Client: The target is protein S100 from Percomorphaceae, and the binder is an antibody Fv.

Target sequence: MESAINALVSGFKAYAGRDGSSDTLSRDEFYRLVSSELPNFIKKADDPAAIDQLMSSLDKNNDGELNFLEFWQLIGQLASKHGRFSQ

Starting design: VH: QVQLQQSGPELVKPGVSVKISCKASGYTFTSYNSYWVKQRPGQGLEWIGWISPGRGRTKYNEKFKGKATLTADTSSSTASMQLSSLTSEDSAVYFCARYLYLSYAYWGQGTSVTVSS VL: DIVLTQSPASLAVSLGQRATISCRASESLIEGHNIFLNWYQQKPGQPPKLLIYRASSLHSGIPARFSGSGSRTDFTLTINPVEADDVATYYCQQTLSYPETFGSGTKLEIK

Predicted starting complex, target first:
Amino acid sequence: MESAINALVSGFKAYAGRDGSSDTLSRDEFYRLVSSELPNFIKKADDPAAIDQLMSSLDKNNDGELNFLEFWQLIGQLASKHGRFSQ
Amino acid sequence: QVQLQQSGPELVKPGVSVKISCKASGYTFTSYNSYWVKQRPGQGLEWIGWISPGRGRTKYNEKFKGKATLTADTSSSTASMQLSSLTSEDSAVYFCARYLYLSYAYWGQGTSVTVSS
Amino acid sequence: DIVLTQSPASLAVSLGQRATISCRASESLIEGHNIFLNWYQQKPGQPPKLLIYRASSLHSGIPARFSGSGSRTDFTLTINPVEADDVATYYCQQTLSYPETFGSGTKLEIK
Repeated sequence: MESAINALVSGFKAYAGRDGSSDTLSRDEFYRLVSSELPNFIKKADDPAAIDQLMSSLDKNNDGELNFLEFWQLIGQLASKHGRFSQ
Repeated sequence: QVQLQQSGPELVKPGVSVKISCKASGYTFTSYNSYWVKQRPGQGLEWIGWISPGRGRTKYNEKFKGKATLTADTSSSTASMQLSSLTSEDSAVYFCARYLYLSYAYWGQGTSVTVSS
Repeated sequence: DIVLTQSPASLAVSLGQRATISCRASESLIEGHNIFLNWYQQKPGQPPKLLIYRASSLHSGIPARFSGSGSRTDFTLTINPVEADDVATYYCQQTLSYPETFGSGTKLEIK
């Protein structure tokens, strides 16, 4: 389990900071991450409108960026769906 | 409906500054970068930079550092660009745009700036 | 900076025929599963209008007679069949790296 957490942290860091902040994903960085790293887990991962809606649902303070915890909310949703857990 | 409404045309003398505004509606202004593009008559398009109103961050094309200053007023949902020390090379149409992940899906109507000596 | 070279600079096509516009990048525009090449249409006195994103994806509301193809450095916009409403200047754009850059444009006219 620790290696999976490390991989997700490293994945986040690889995309964060392209637009000047290493602690958050901008909308552009988020799109690049999802379309490149999660193409099979997210339907229409290459559709800008679909990813725009997804980002908006995660960006709780509406500042156009996701912190790591908001990103983890997405991972939790994907893991729940992949594992076929209720919710 | 996403709309970007720019300020009217400017006719100015060399050496002064001008401020172009872009009022956004139909979306959460703080959640999207506002982009700026220059188009000289009969020429192509040049990316100037963007501003993130939610975080106050900016990114500039190095070519426009010192020429363009981007600001945003979240209370009025208005992005602005100030062009300083105007010369004839600054005569152009300037557009604001909103990004939709790696493409400019929404554009303002453009603001013509004419610098006449 | 990534340079985009469009050809031809202008082109005249009969109604109902095919128009083909080329965009060549100085570097590959691929990163992962993404292709960072867009196409815009611009009519006089109007802002650019997005036609194609990711080299080949048709933007919402754009007629299917517009299509994009290509990969890496060589990209093509195809209009088939050409209609009178298509008289405009067409630009390609890359958004892979800063500064974002545009091609010099291709003016389409009807014969």

Consultant: All structures and effects discussed here come from computation, not from experiment.

Client: Numbering sequentially along each chain, what does VH Ser52 to Leu do?

Consultant: It is predicted to be beneficial and becomes the reference. In CDR-H2, the serine only grazes target Asp63, whereas leucine rests against Glu65 in the same loop. The added reach probably helps, although VH Arg57 loses contact with target Ser21.

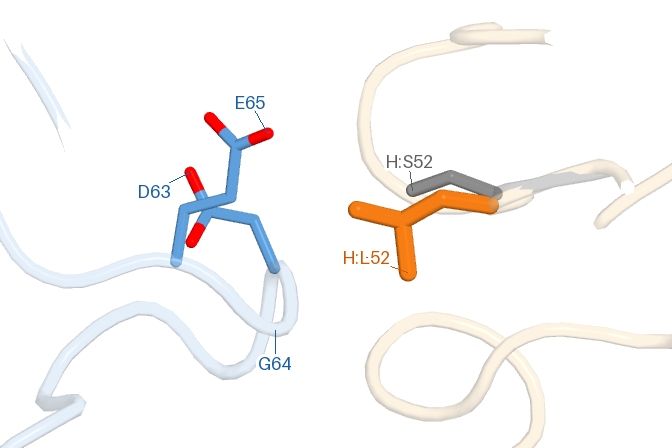
VH Ser52 to Leu near target Asp63 and Glu65, with the old side chain gray, the new one orange and target residues blue. In every panel, a dashed line is a polar contact in that particular model; a bond that most other predictions lack is treated as absent in the text.

Client: What about VH Tyr101 to Glu?

Consultant: This is predicted to be strongly deleterious. The CDR-H3 tyrosine hydrogen-bonds to target Arg27 and Asp52 and lies against Tyr31, Pro48 and Ile51. Glutamate keeps only Pro48, and its charge probably suits this partly nonpolar patch poorly.

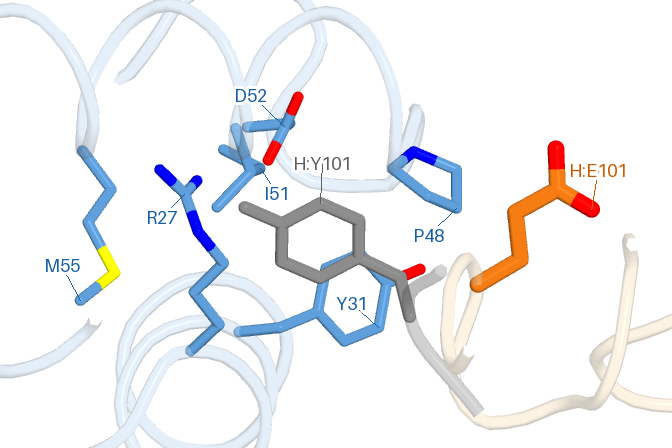
VH Tyr101 to Glu among target Arg27, Tyr31, Pro48 and Asp52.

Client: And VH Tyr32 to Arg, Leu100 to Asn and Tyr101 to Leu together?

Consultant: The candidate is predicted to be strongly deleterious. It has no reliable pose, so its contacts are unknown. It removes two tyrosines that engage target Arg27 and Asp52, a plausible cause, though no single mutation can be blamed.

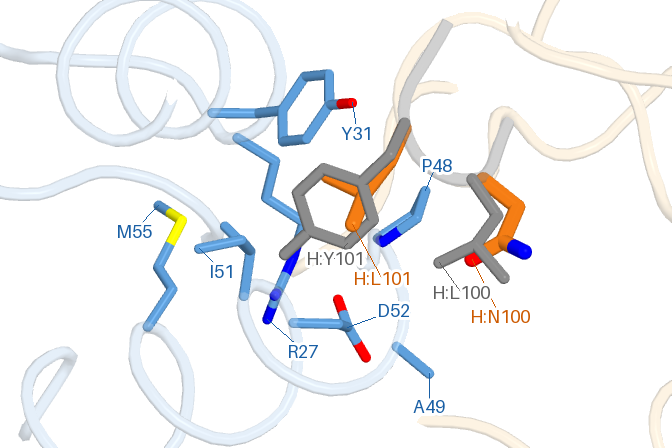
VH Tyr101 to Leu and Leu100 to Asn near target Tyr31, Pro48 and Asp52.

Client: How do VH Ser31 to Gly, VH Tyr101 to Trp and VL Tyr98 to Gly fare?

Consultant: They are predicted to be deleterious. VH Gly31 still bonds to target Arg27 through its backbone, but tryptophan retains only Pro48 of the tyrosine's partners. VL Gly98 gives up hydrogen bonds and packing with target Arg18 and Asp19. Either tyrosine's loss could be responsible.

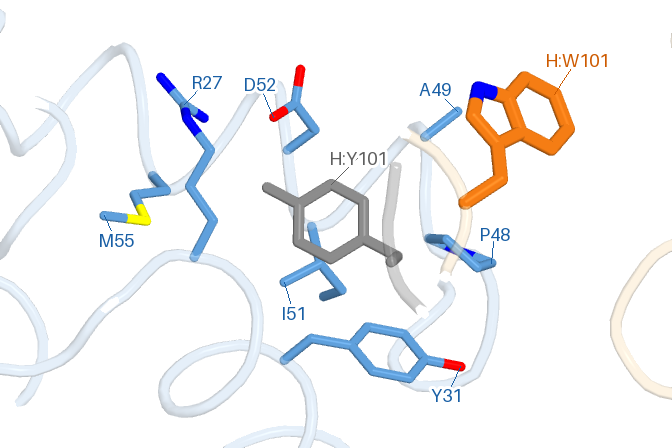
VH Tyr101 to Trp among target Arg27, Tyr31, Pro48 and Asp52.

Client: What happens with VH Tyr99 to Lys, VL Gly32 to Lys and VL Thr95 to Val?

Consultant: This combination is predicted to be beneficial, and the reference takes all three. VH Lys99 replaces a hydrogen bond to target Asp28 with a salt bridge. VL Lys32 rests on target Ser36 and pairs with Glu37, where glycine offered almost nothing. VL Val95 keeps the backbone bond to target Arg32. Matching acidic helix residues with lysines probably helps, but the contributions are not separated.

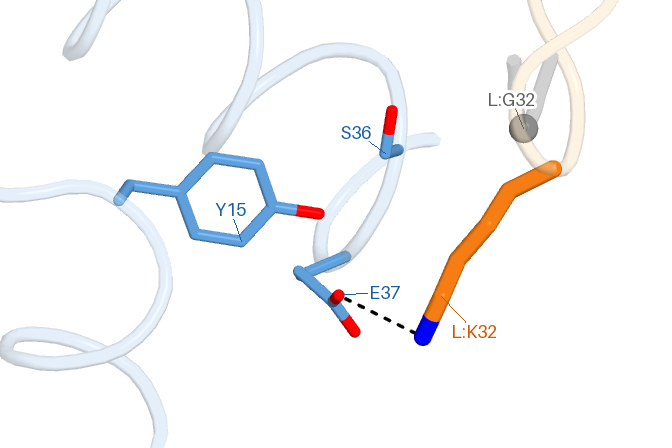
VL Gly32 to Lys beside target Ser36 and Glu37.

Client: What of VH Gly54 to Asp with VH Leu102 to Val?

Consultant: The pair is predicted to be neutral, so the reference stands. Aspartate touches target Asp63 but brings like charges together, and the shorter valine loses leucine's packing on target Asp28 and Tyr31. New contacts elsewhere, including VH Arg57 against target Gly20, may compensate.

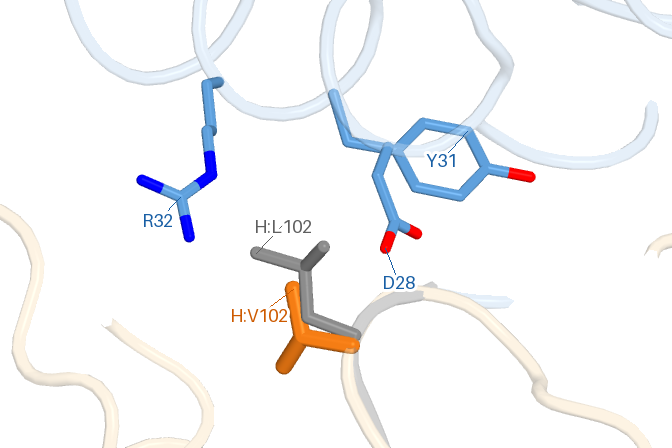
VH Leu102 to Val near target Asp28, Tyr31 and Arg32.

Client: Suppose VH Tyr32 goes to Glu and VL Val95 to Ala.

Consultant: That is predicted to be deleterious. The CDR-H1 tyrosine packs against target Arg27 and Asp52 and hydrogen-bonds to the latter. Glutamate gains a salt bridge to Arg27 but sits near the negative Asp52, which may cost more. VL Ala95 preserves the backbone bond to target Arg32.

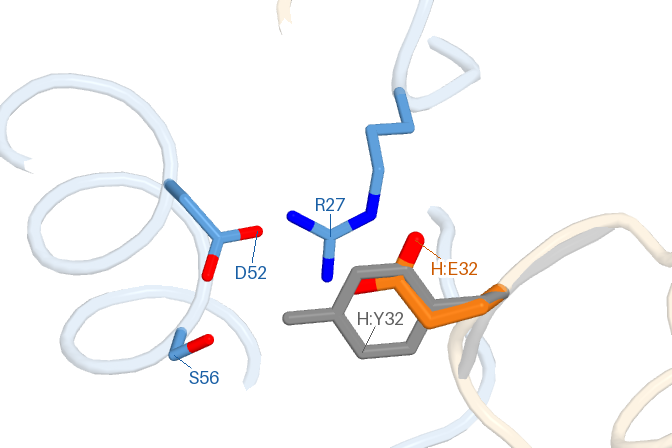
VH Tyr32 to Glu beside target Arg27 and Asp52.

Client: And VH Arg55 to Tyr with VL Lys32 to Gly?

Consultant: These too are predicted to be deleterious. VH Arg55 forms salt bridges with target Asp63 and Glu65, while tyrosine only packs and hydrogen-bonds with Asp63. Restoring the VL glycine removes the bridge to target Glu37. Both mutations withdraw positive charge from acidic partners, the likely problem.

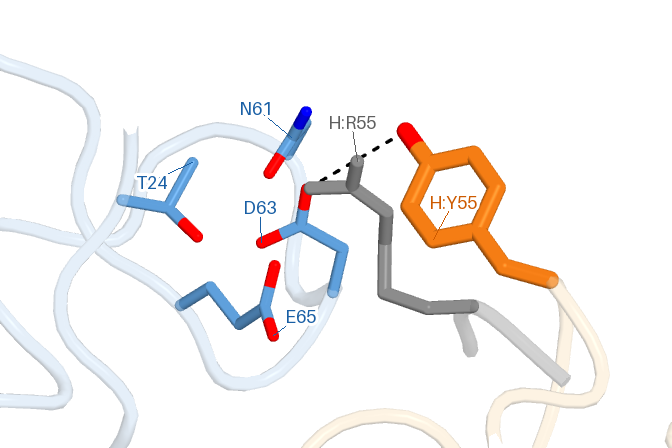
VH Arg55 to Tyr near target Asp63 and Glu65.

Client: How about VH Tyr101 to Lys with VL Asn34 to Gln?

Consultant: The pair is predicted to be strongly deleterious, and no dependable pose emerges. In the reference, the tyrosine lies against target Tyr31 and Pro48, and the asparagine hydrogen-bonds to target Ser35. Earlier results make the lost ring the likelier cause.

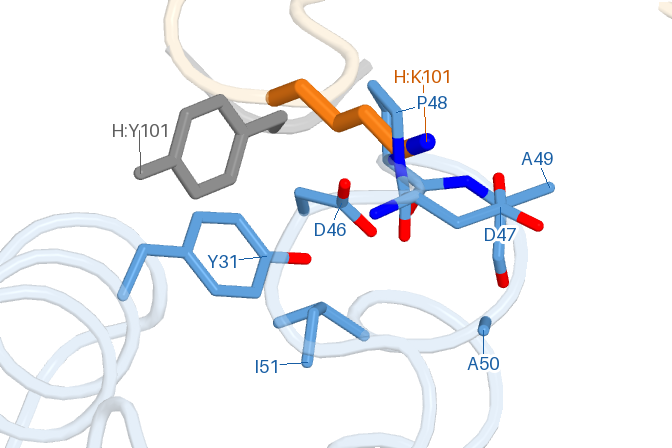
VH Tyr101 to Lys, overlaid on the reference pose near target Tyr31 and Pro48.

Client: What does VH Thr28 to Ser do alone?

Consultant: It is predicted to be neutral and is not kept. Without threonine's methyl group, packing against target Asn62 fades to a faint touch, so that contact seems to matter little.

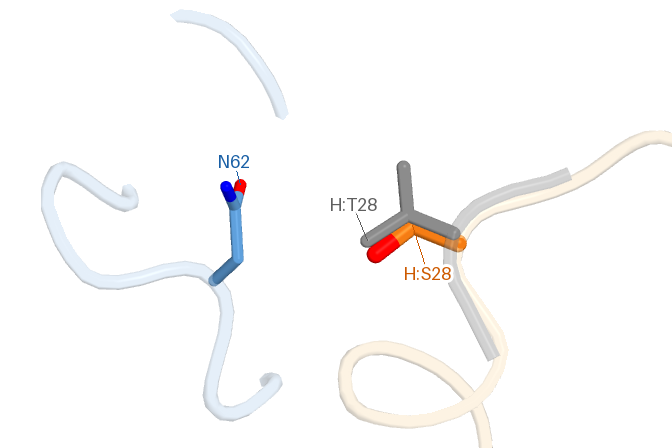
VH Thr28 to Ser beside target Asn62.

Client: What about VH Arg57 to Asn, VH Leu102 to Ser and VL Glu31 to Asp?

Consultant: Together they are predicted to be strongly deleterious, leaving the pose uncertain. In the reference, VH Arg57 pairs with target Glu65, VL Glu31 pairs with target Arg18, and VH Leu102 covers target Asp28 and Tyr31. Shortening all three may sacrifice too much at once.

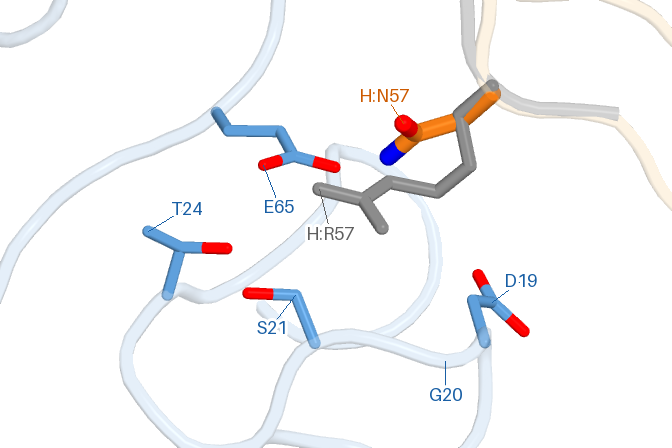
VH Arg57 to Asn, overlaid on the reference pose near target Ser21 and Glu65.

Client: How does VH Leu52 to Arg with VL Ser97 to Asp compare?

Consultant: It is predicted to be beneficial, and both mutations enter the reference. Leucine packs against target Gly64 and Glu65. Arginine keeps the Glu65 contact and forms salt bridges to both Glu65 and Asp19, linking two acidic loops. VL Asp97 only brushes target Arg18, which serine did not steadily reach, so arginine is the likelier contributor.

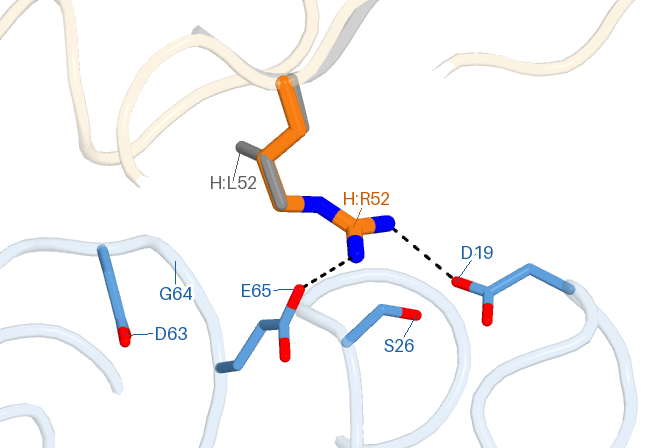
VH Leu52 to Arg near target Asp19 and Glu65.

Client: And VH Tyr32 to Ser with VH Arg52 to Tyr?

Consultant: This candidate is predicted to be strongly deleterious. Serine loses the hold on target Arg27 and Asp52, and neighboring CDR-H1 contacts with Arg27 and Asn62 disappear. VH Tyr52 touches target Gly20 and hydrogen-bonds to Glu65, but cannot form arginine's salt bridges. Both losses may contribute.

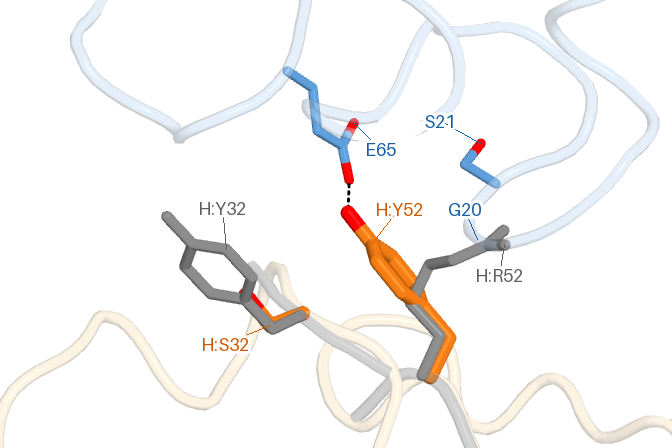
VH Arg52 to Tyr and Tyr32 to Ser, with the reference overlaid on the new pose, showing target Gly20, Ser21 and Glu65.

Client: What follows from VH Thr30 to Gln, Tyr32 to Asn and Tyr35 to Leu?

Consultant: The set is predicted to be deleterious. Each mutation removes a hydrogen bond to the target: threonine's to the Asn62 backbone, VH Tyr32's to Asp52 and VH Tyr35's to Asp28. The replacements make slight contact at most, and gains nearby apparently fall short.

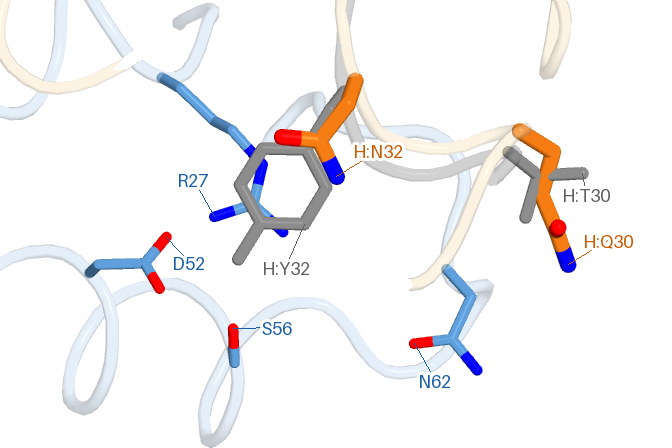
VH Tyr32 to Asn and Thr30 to Gln near target Arg27, Asp52 and Asn62.

Client: And VH Tyr32 to Phe by itself?

Consultant: It is predicted to be deleterious. The ring still packs against target Arg27 and Asp52, but the hydrogen bond to Asp52 is gone. Since only the hydroxyl differs, that group appears to matter in its own right.

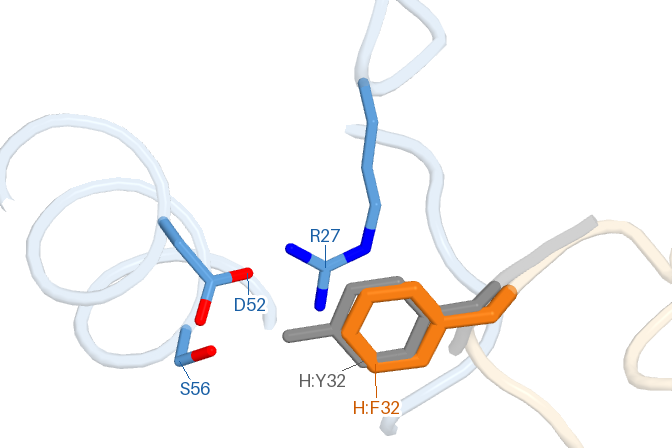
VH Tyr32 to Phe beside target Arg27 and Asp52.

Client: What about VH Ser31 to Ala with VL Asn34 to Leu?

Consultant: The pair is predicted to be beneficial and is kept. Alanine retains the backbone bond to target Arg27, packs on Asn62 and bonds to it backbone to backbone, so serine's hydroxyl seems dispensable. Leucine trades a hydrogen bond to target Ser35 for packing. VH Tyr32 gains a bond to target Arg27, while VH Tyr35 loses its bond to Asp28. Neither mutation can take the credit alone.

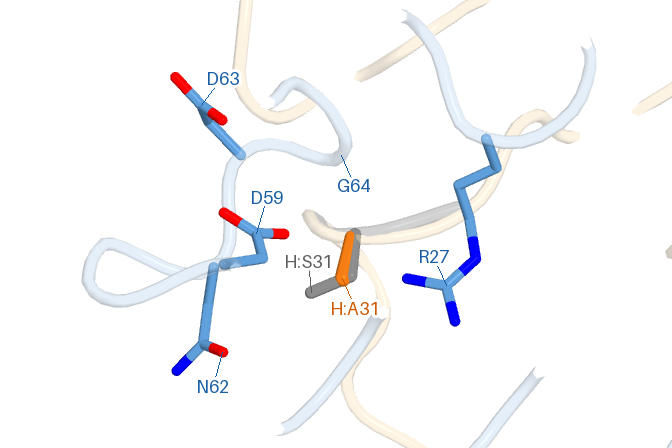
VH Ser31 to Ala near target Arg27 and Asn62.

Client: Which design is best overall?

Consultant: That last candidate, which is predicted to be far better than the start and has a confidently modelled interface. It carries VH Ala31, Arg52 and Lys99, with VL Lys32, Leu34, Val95 and Asp97.

Final design: VH: QVQLQQSGPELVKPGVSVKISCKASGYTFTAYNSYWVKQRPGQGLEWIGWIRPGRGRTKYNEKFKGKATLTADTSSSTASMQLSSLTSEDSAVYFCARKLYLSYAYWGQGTSVTVSS VL: DIVLTQSPASLAVSLGQRATISCRASESLIEKHLIFLNWYQQKPGQPPKLLIYRASSLHSGIPARFSGSGSRTDFTLTINPVEADDVATYYCQQVLDYPETFGSGTKLEIK

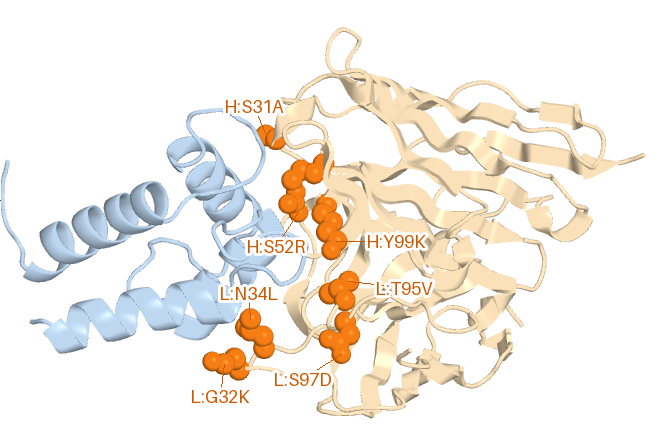
The final complex, with the target pale blue, the binder pale orange and side chains that differ from the start as orange spheres.

Client: So what does this target want from a binder?

Consultant: The predictions favor long, positive side chains facing its acidic residues. VH Arg52, Arg55 and Arg57 surround target Glu65 and between them reach Asp19 and Asp63, while VH Lys99 meets target Asp28 and VL Lys32 meets target Glu37. Most of this evidence comes from combined mutations.

They also favor two tyrosines, with the support of single mutations. VH Tyr32 offers both ring and hydroxyl to target Arg27 and Asp52, and VH Tyr101 lies against target Tyr31 and Pro48. Around them, a small residue suits VH position 31, leucine suits VL position 34, and the CDR-L3 backbone holds target Arg32. VH position 28 accepts threonine or serine.

The predictions argue against replacing either tyrosine, even with another aromatic, against putting negative charge near target Asp52, and against removing the positive charges that face the acidic loops.